Student: How can a nanobody grip a site where acidic side chains lie among nonpolar ones and exposed backbone? The target is the YcgL domain-containing protein COC09_02890, from a Gammaproteobacteria bacterium.

Target sequence: MTTQTERTCEIYRCSYKEGMYLYIDKKDKLDDLPDALKKKIGQPELSMTLTITAETKLANANPKAILAALDTQGFYLQMPINPIDYMQEVNEQNYFLGKESG

Starting nanobody: QVQLVETGGGLVQTGGSLRLSCKASGRTDRINAMGWFRQAPGKERDFVAKITWRGGTTTYADSVKGRFTISRDNASNMVYLLMNNLKPEDTAVYYCAAIPRFTLATTDSESYAYWGQGTQVTVSS

Co-folded model of the target and the binder:
Amino acid sequence: MTTQTERTCEIYRCSYKEGMYLYIDKKDKLDDLPDALKKKIGQPELSMTLTITAETKLANANPKAILAALDTQGFYLQMPINPIDYMQEVNEQNYFLGKESG
Amino acid sequence: QVQLVETGGGLVQTGGSLRLSCKASGRTDRINAMGWFRQAPGKERDFVAKITWRGGTTTYADSVKGRFTISRDNASNMVYLLMNNLKPEDTAVYYCAAIPRFTLATTDSESYAYWGQGTQVTVSS
């Protein structure tokens, strides 16, 4: 398929860490994930099913990186944003430094 | 469990061409990528080429770029290696190999969980 940049994905909210999301192809099953990954994600809850293309607008995630990871390893693990990198001029105004843990 | 069977090896003259085939059977839904490795007598097993199963992204060893082409046919569970402009240095046992789902598709042989028995390619001068 020349549009191999399109995938229907299940997106799971991971219980062990706020802001962590797991993306897998809809054709795959959570039970088939490696044990090490299952330990890291805990008991994930399905958040949504979404067809992702290189142009899809996603909060805190690059759709092209998601598609590449799905192609090369079969999943994408979205980590929480590290607020330290956002601290430049804006952070001292209204930003909570306590969010930089994790 | 995935079984891999290679065919298409043989004797060919320098400058010639050969196409290797690899049939995957069993739990082929558990394949992330497939690849070819080769091992000449007395040498380590070397990466040749790989292709991701769903996306079709290819990677080649520098020594074969421009001469070899890897392709796949998901409907028949086949992977092919078209080898053009063969050289005596290409003489080796060629192995088909597969990376399971959720393992990163790398060129490192340790990432490949399933292997065929190998097929001999001999390039004569």

Tutor: It has to match charge, shape and hydrogen bonding at once. The structures here are computed, and every effect rests on a model's assessment of the interface, with nothing measured. Numbering runs sequentially along each chain, without an antibody scheme.

Student: What does S111->T do in the binder's CDR3, where the serine has no stable target contact?

Tutor: It is predicted to be harmless, with essentially no change. Threonine makes no lasting contact either, and the starting design remains the parent, the best so far.

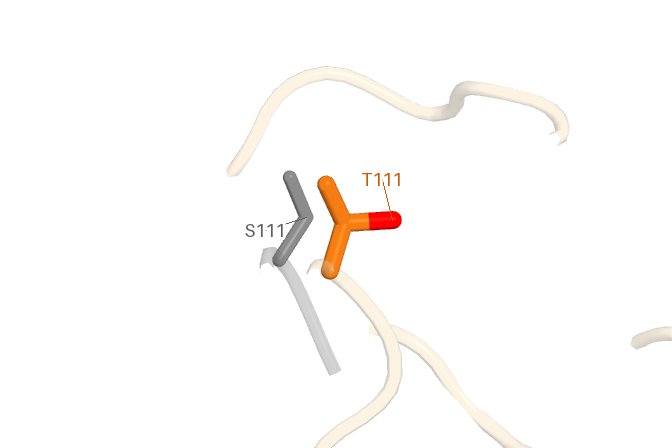
S111->T has no target residue close enough to draw; close-ups show old side chains in gray, new ones in orange and target residues in blue. Dashes in these pictures mark polar contacts in a single prediction; the text counts only contacts that most of the models share.

Student: And R30->P + F102->T? In CDR1, R30 forms a salt bridge with target D32. In CDR3, F102 nestles among target D28, D32, L33, P34, G74 and F75, its backbone hydrogen-bonded to that of Q73.

Tutor: The pair is predicted to be very harmful, and the binder can't be placed reliably. Losing the ring or stiffening CDR1 could each be responsible.

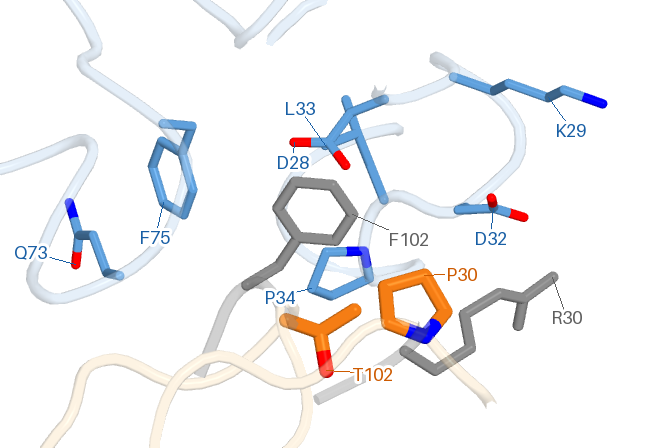
R30->P + F102->T, overlaid on the parent's pose, near target D28, D32, P34 and F75.

Student: What about F102->M alone, in that same pocket?

Tutor: This too is predicted to be very harmful, leaving the binding mode uncertain. Methionine is hydrophobic, but probably can't replace a flat, rigid ring.

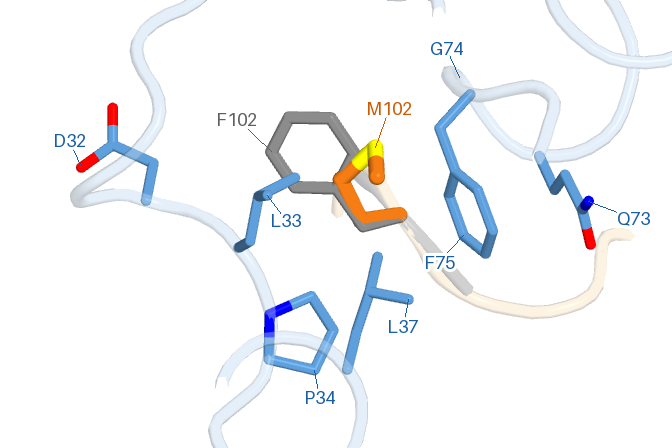
F102->M, overlaid on the parent's pose, near target L33, P34 and F75.

Student: In CDR2, T52 and the backbone of G55 both hydrogen-bond to target D71. What of T52->I + G55->N?

Tutor: That is predicted to be harmful, with no dependable structure. Isoleucine lacks the hydroxyl that suits an aspartate, though asparagine may share the blame.

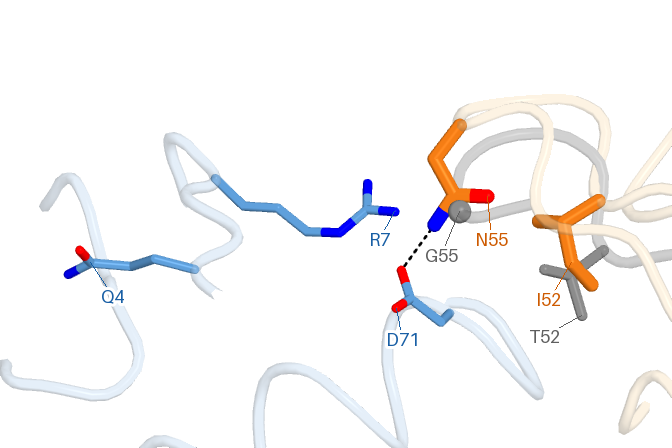
T52->I + G55->N with target Q4, R7 and D71.

Student: R54 in CDR2 pairs with target D25 and D28, close to the like-charged R7. How does R54->K + F102->M fare, with the pocket's ring replaced too?

Tutor: It is predicted to be strongly harmful, and the docking is uncertain. F102->M already does such damage alone, so this says little about lysine.

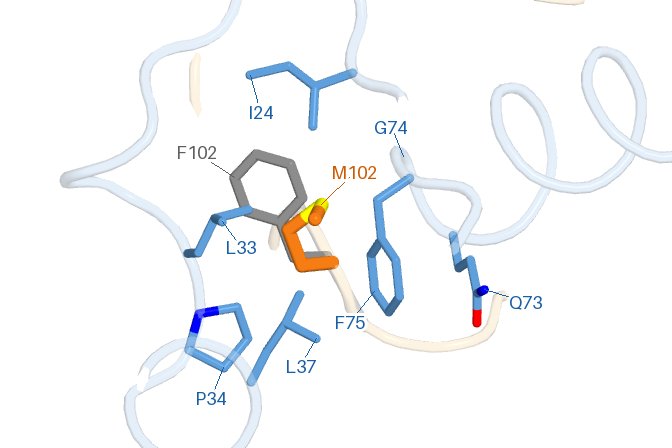
The F102->M substitution of this design, overlaid on the parent's pose, near target L33, P34 and F75.

Student: And N32->L + T52->E? The binder's N32, in CDR1, hydrogen-bonds to the backbone of target T72 and touches Q73, while T52 bonds to D71.

Tutor: The combination is predicted to be very harmful, with no trustworthy placement. Leucine's side chain can't hydrogen-bond, and glutamate likely repels D71, but their effects can't be separated.

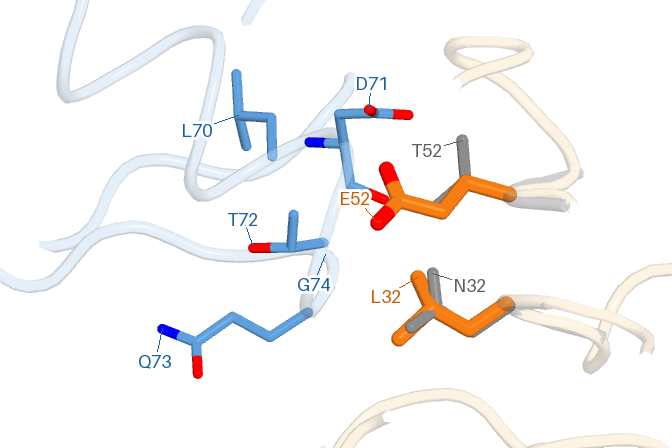
N32->L + T52->E, overlaid on the parent's pose, near target D71, T72 and Q73.

Student: What about F102->L + A105->S? Besides the pocket residue, this changes a CDR3 alanine that rests against target T72 and makes a backbone hydrogen bond with it.

Tutor: Again the design is predicted to be very harmful, its geometry unresolved. Leucine may fill the pocket poorly, although serine could contribute.

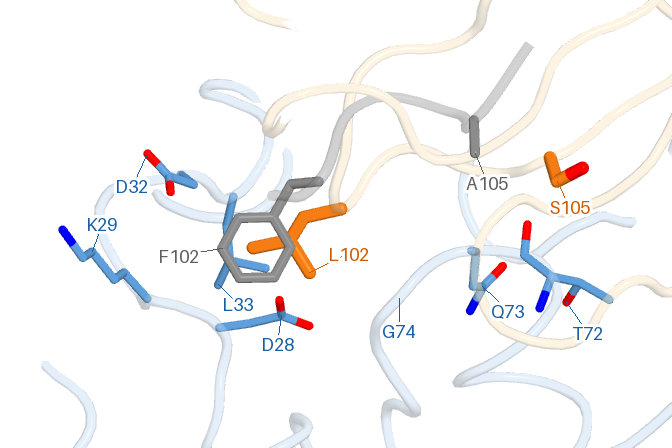
F102->L + A105->S with target D28, D32, L33 and T72.

Student: What if R30->L alone replaces the arginine paired with target D32?

Tutor: That is predicted to be helpful, and the design becomes the parent. Leucine still lies against D32, while the binder's R27 takes over the salt bridge. The binder's D29 also approaches D32, a like charge, and its L104 loses touch with target Q73. CDR1 seems to settle differently, keeping a charge pair through another arginine.

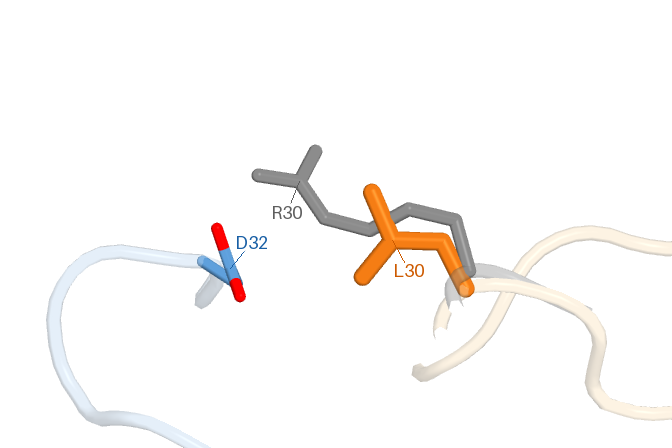
R30->L beside target D32, with the old binder overlaid on the new pose.

Student: R101 in CDR3 forms a salt bridge with target D28. What happens with R101->Y?

Tutor: It is predicted to be severely harmful, and no reliable complex emerges. Neutral tyrosine presumably can't satisfy this acidic patch.

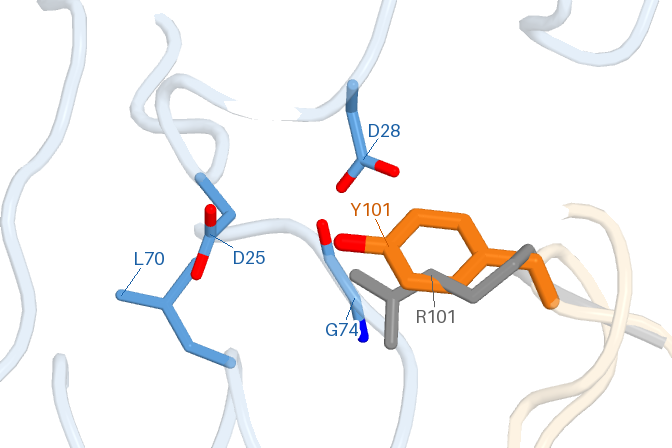
R101->Y, overlaid on the parent's pose, near target D25, D28, L70 and G74.

Student: And F102->Y, in the pocket by target L33, P34 and F75?

Tutor: It is predicted to be harmful, with the placement in doubt. The ring survives, so the added hydroxyl may lack room or a partner.

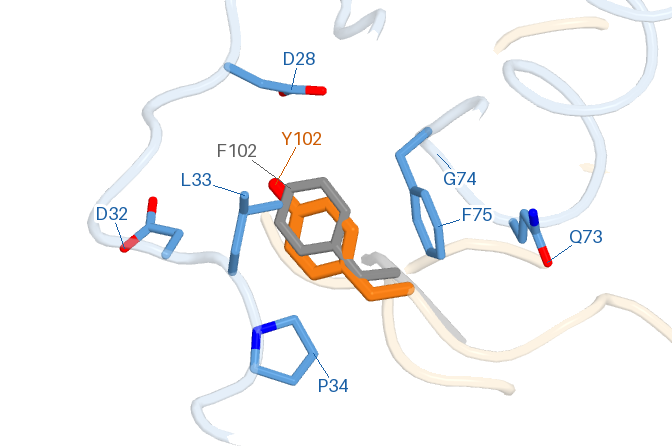
F102->Y with target D28, L33, P34 and F75.

Student: What about R27->G + G56->A? R27 now pairs with target D32, and G56 in CDR2 only grazes D71.

Tutor: Together they are predicted to be very harmful, without a clear binding mode. Losing the salt bridge is a plausible cause, but neither substitution is isolated.

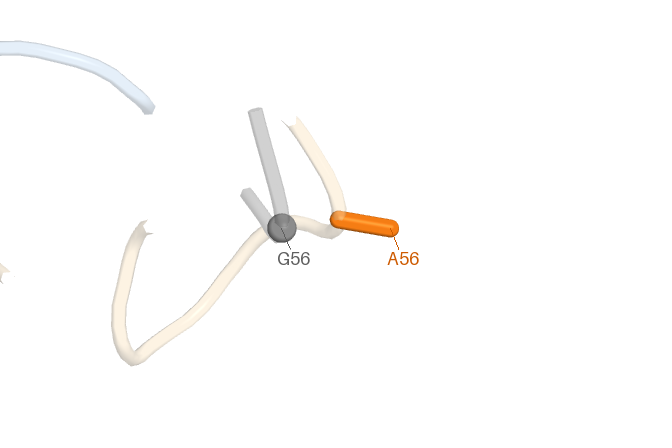
G56->A, with no target residue close enough to draw.

Student: And T57->R + L104->I? T57 in CDR2 hydrogen-bonds to target D71, and L104 in CDR3 leans on T72 and F96.

Tutor: This is predicted to be harmful, and the new contacts are uncertain. Arginine may be too long despite its complementary charge, or isoleucine's branching may fit badly.

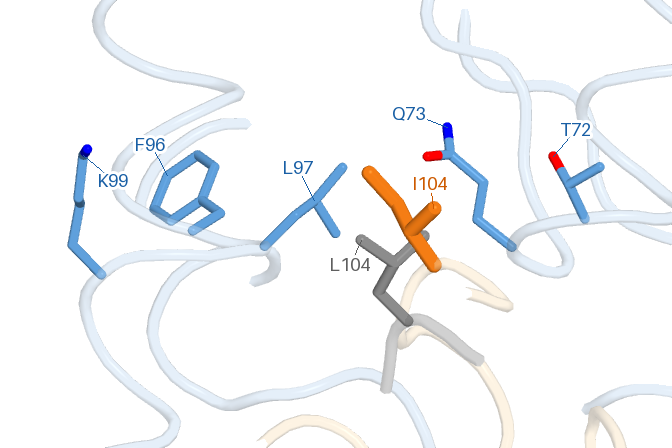
The L104->I substitution with target T72, Q73 and F96.

Student: What does R54->K do by itself, at the salt bridges to target D25 and D28?

Tutor: It is predicted to be very harmful, with no settled docking. Charge alone seems insufficient: arginine's broad guanidinium can probably span both carboxylates in a way lysine can't.

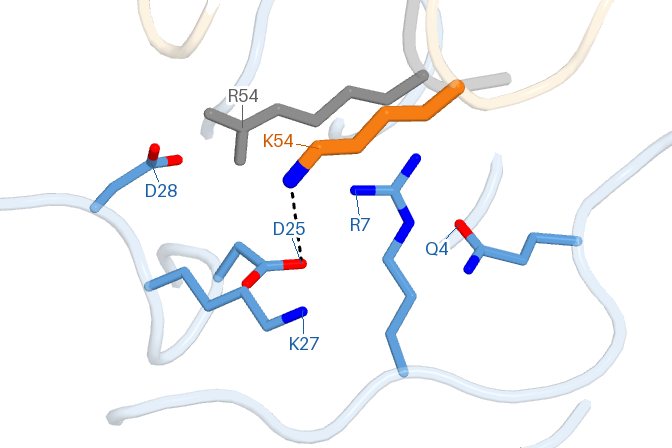
R54->K with target R7, D25 and D28.

Student: What about G55->F, where the glycine's backbone bonds to target D71?

Tutor: The substitution is predicted to be helpful and joins R30->L in the parent. That hydrogen bond goes, but the ring lies against target R7, L67, L70 and D71, and the backbone of binder R54 gains a hydrogen bond to R7. Phenylalanine likely covers a largely nonpolar patch that glycine leaves open.

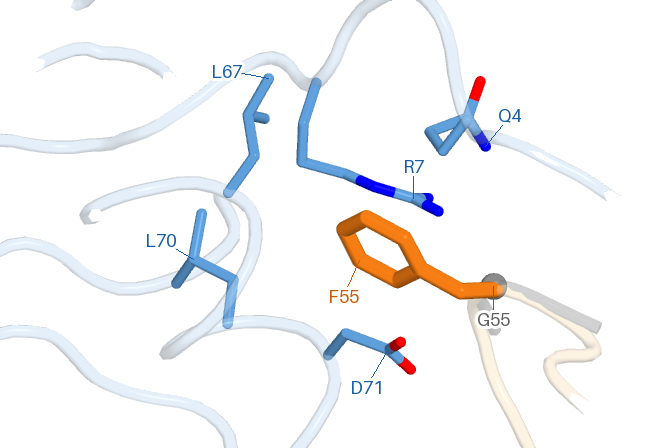
G55->F with target R7, L67, L70 and D71.

Student: Then F55->W, on that patch of R7, L67, L70 and D71?

Tutor: Relative to the new parent, it is predicted to be harmful. Tryptophan keeps R7, L67 and D71 but loses L70, and R54's backbone bond to R7 disappears. The larger ring probably sits less snugly.

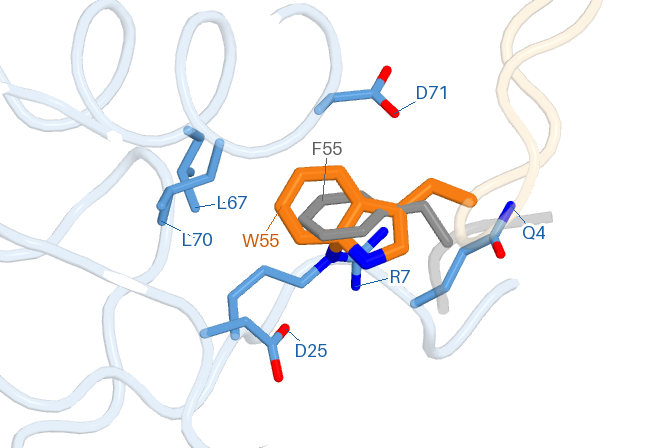
F55->W with target R7, L67, L70 and D71.

Student: And F55->V at the same spot?

Tutor: Valine is also predicted to be harmful. It reaches only D71, apparently too short for the leucines. Binder L104 regains target Q73, but R54's bond to R7 is lost and binder R101 moves near that like charge.

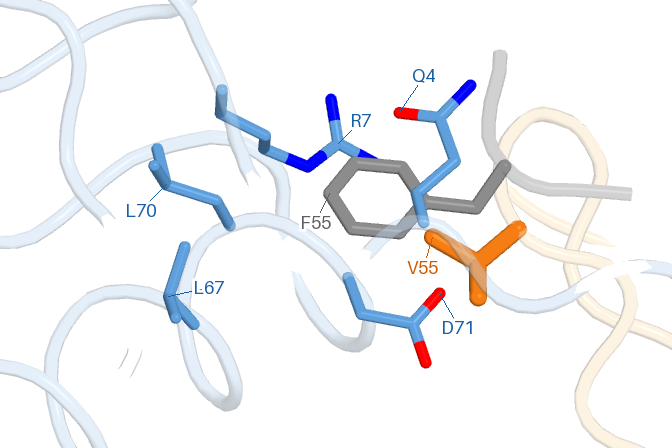
F55->V with target R7, L67, L70 and D71.

Student: How about F55->Q there?

Tutor: That is predicted to be very harmful. Glutamine touches target T5 and D71, misses both leucines, and R54 again loses its bond to R7. A flexible polar side chain seems ill suited to this patch.

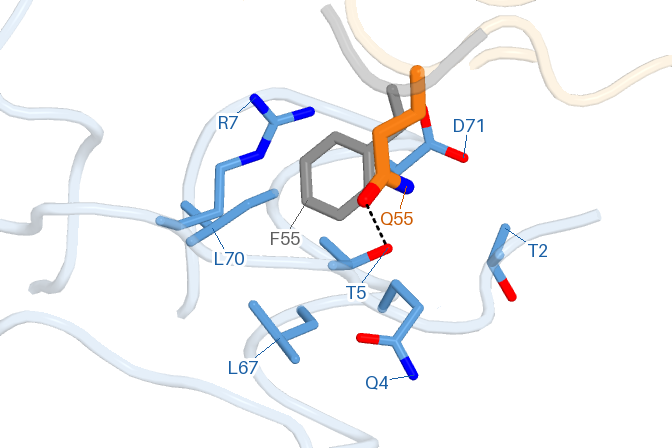
F55->Q with target T5, R7, L67, L70 and D71.

Student: What of G56->L + T103->Y? G56 now has no stable target contact, and T103 in CDR3 just brushes target T72 and Q73.

Tutor: The pair is predicted to be helpful and is carried forward. Tyrosine rests against target P34, while leucine makes no lasting contact. Rings often stack well on proline, which may explain the gain, but leucine could also shape CDR2, so neither gets sole credit.

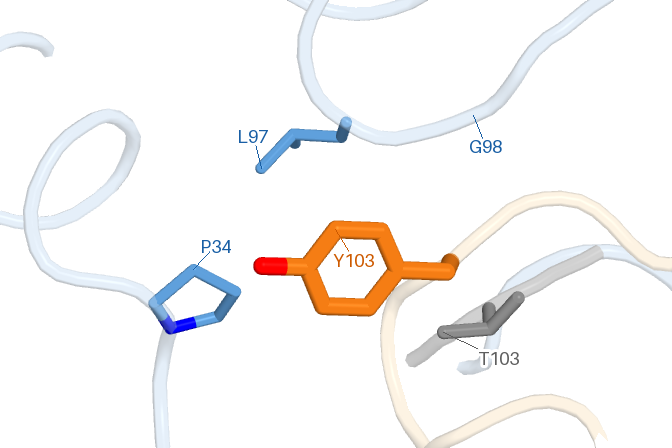
The T103->Y substitution with target P34, L97 and G98.

Student: Which design is best overall?

Tutor: This last one, carrying R30->L + G55->F + G56->L + T103->Y. It is predicted to be far better than the start, with a confidently modelled interface, though actual binding is unknown.

Final nanobody: QVQLVETGGGLVQTGGSLRLSCKASGRTDLINAMGWFRQAPGKERDFVAKITWRFLTTTYADSVKGRFTISRDNASNMVYLLMNNLKPEDTAVYYCAAIPRFYLATTDSESYAYWGQGTQVTVSS

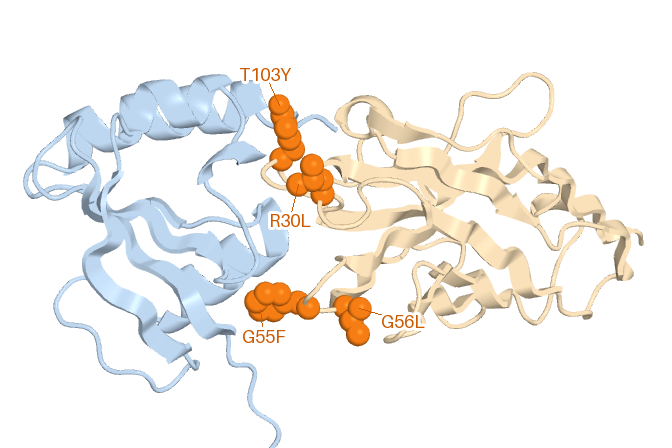
The final complex, with the target pale blue, the binder pale orange and side chains that differ from the start as orange spheres.

Student: So what does this target want from a binder?

Tutor: The predictions favor phenylalanine at binder position 102, in the pocket by target L33, P34 and F75, and at 55, over target R7, L67 and L70. They favor arginine at 54 for target D25 and D28, and at 101 for D28. Leucine suits position 30, with binder R27 pairing with target D32.

With less certainty, since these change only in pairs, they favor keeping the binder's T52 and T57 as donors to target D71, its N32, L104 and A105 along target T72, and Y103 against P34, accompanied by L56.

They argue against lysine at 54, removing the charge at 101, and smaller, larger or more polar substitutes for either phenylalanine.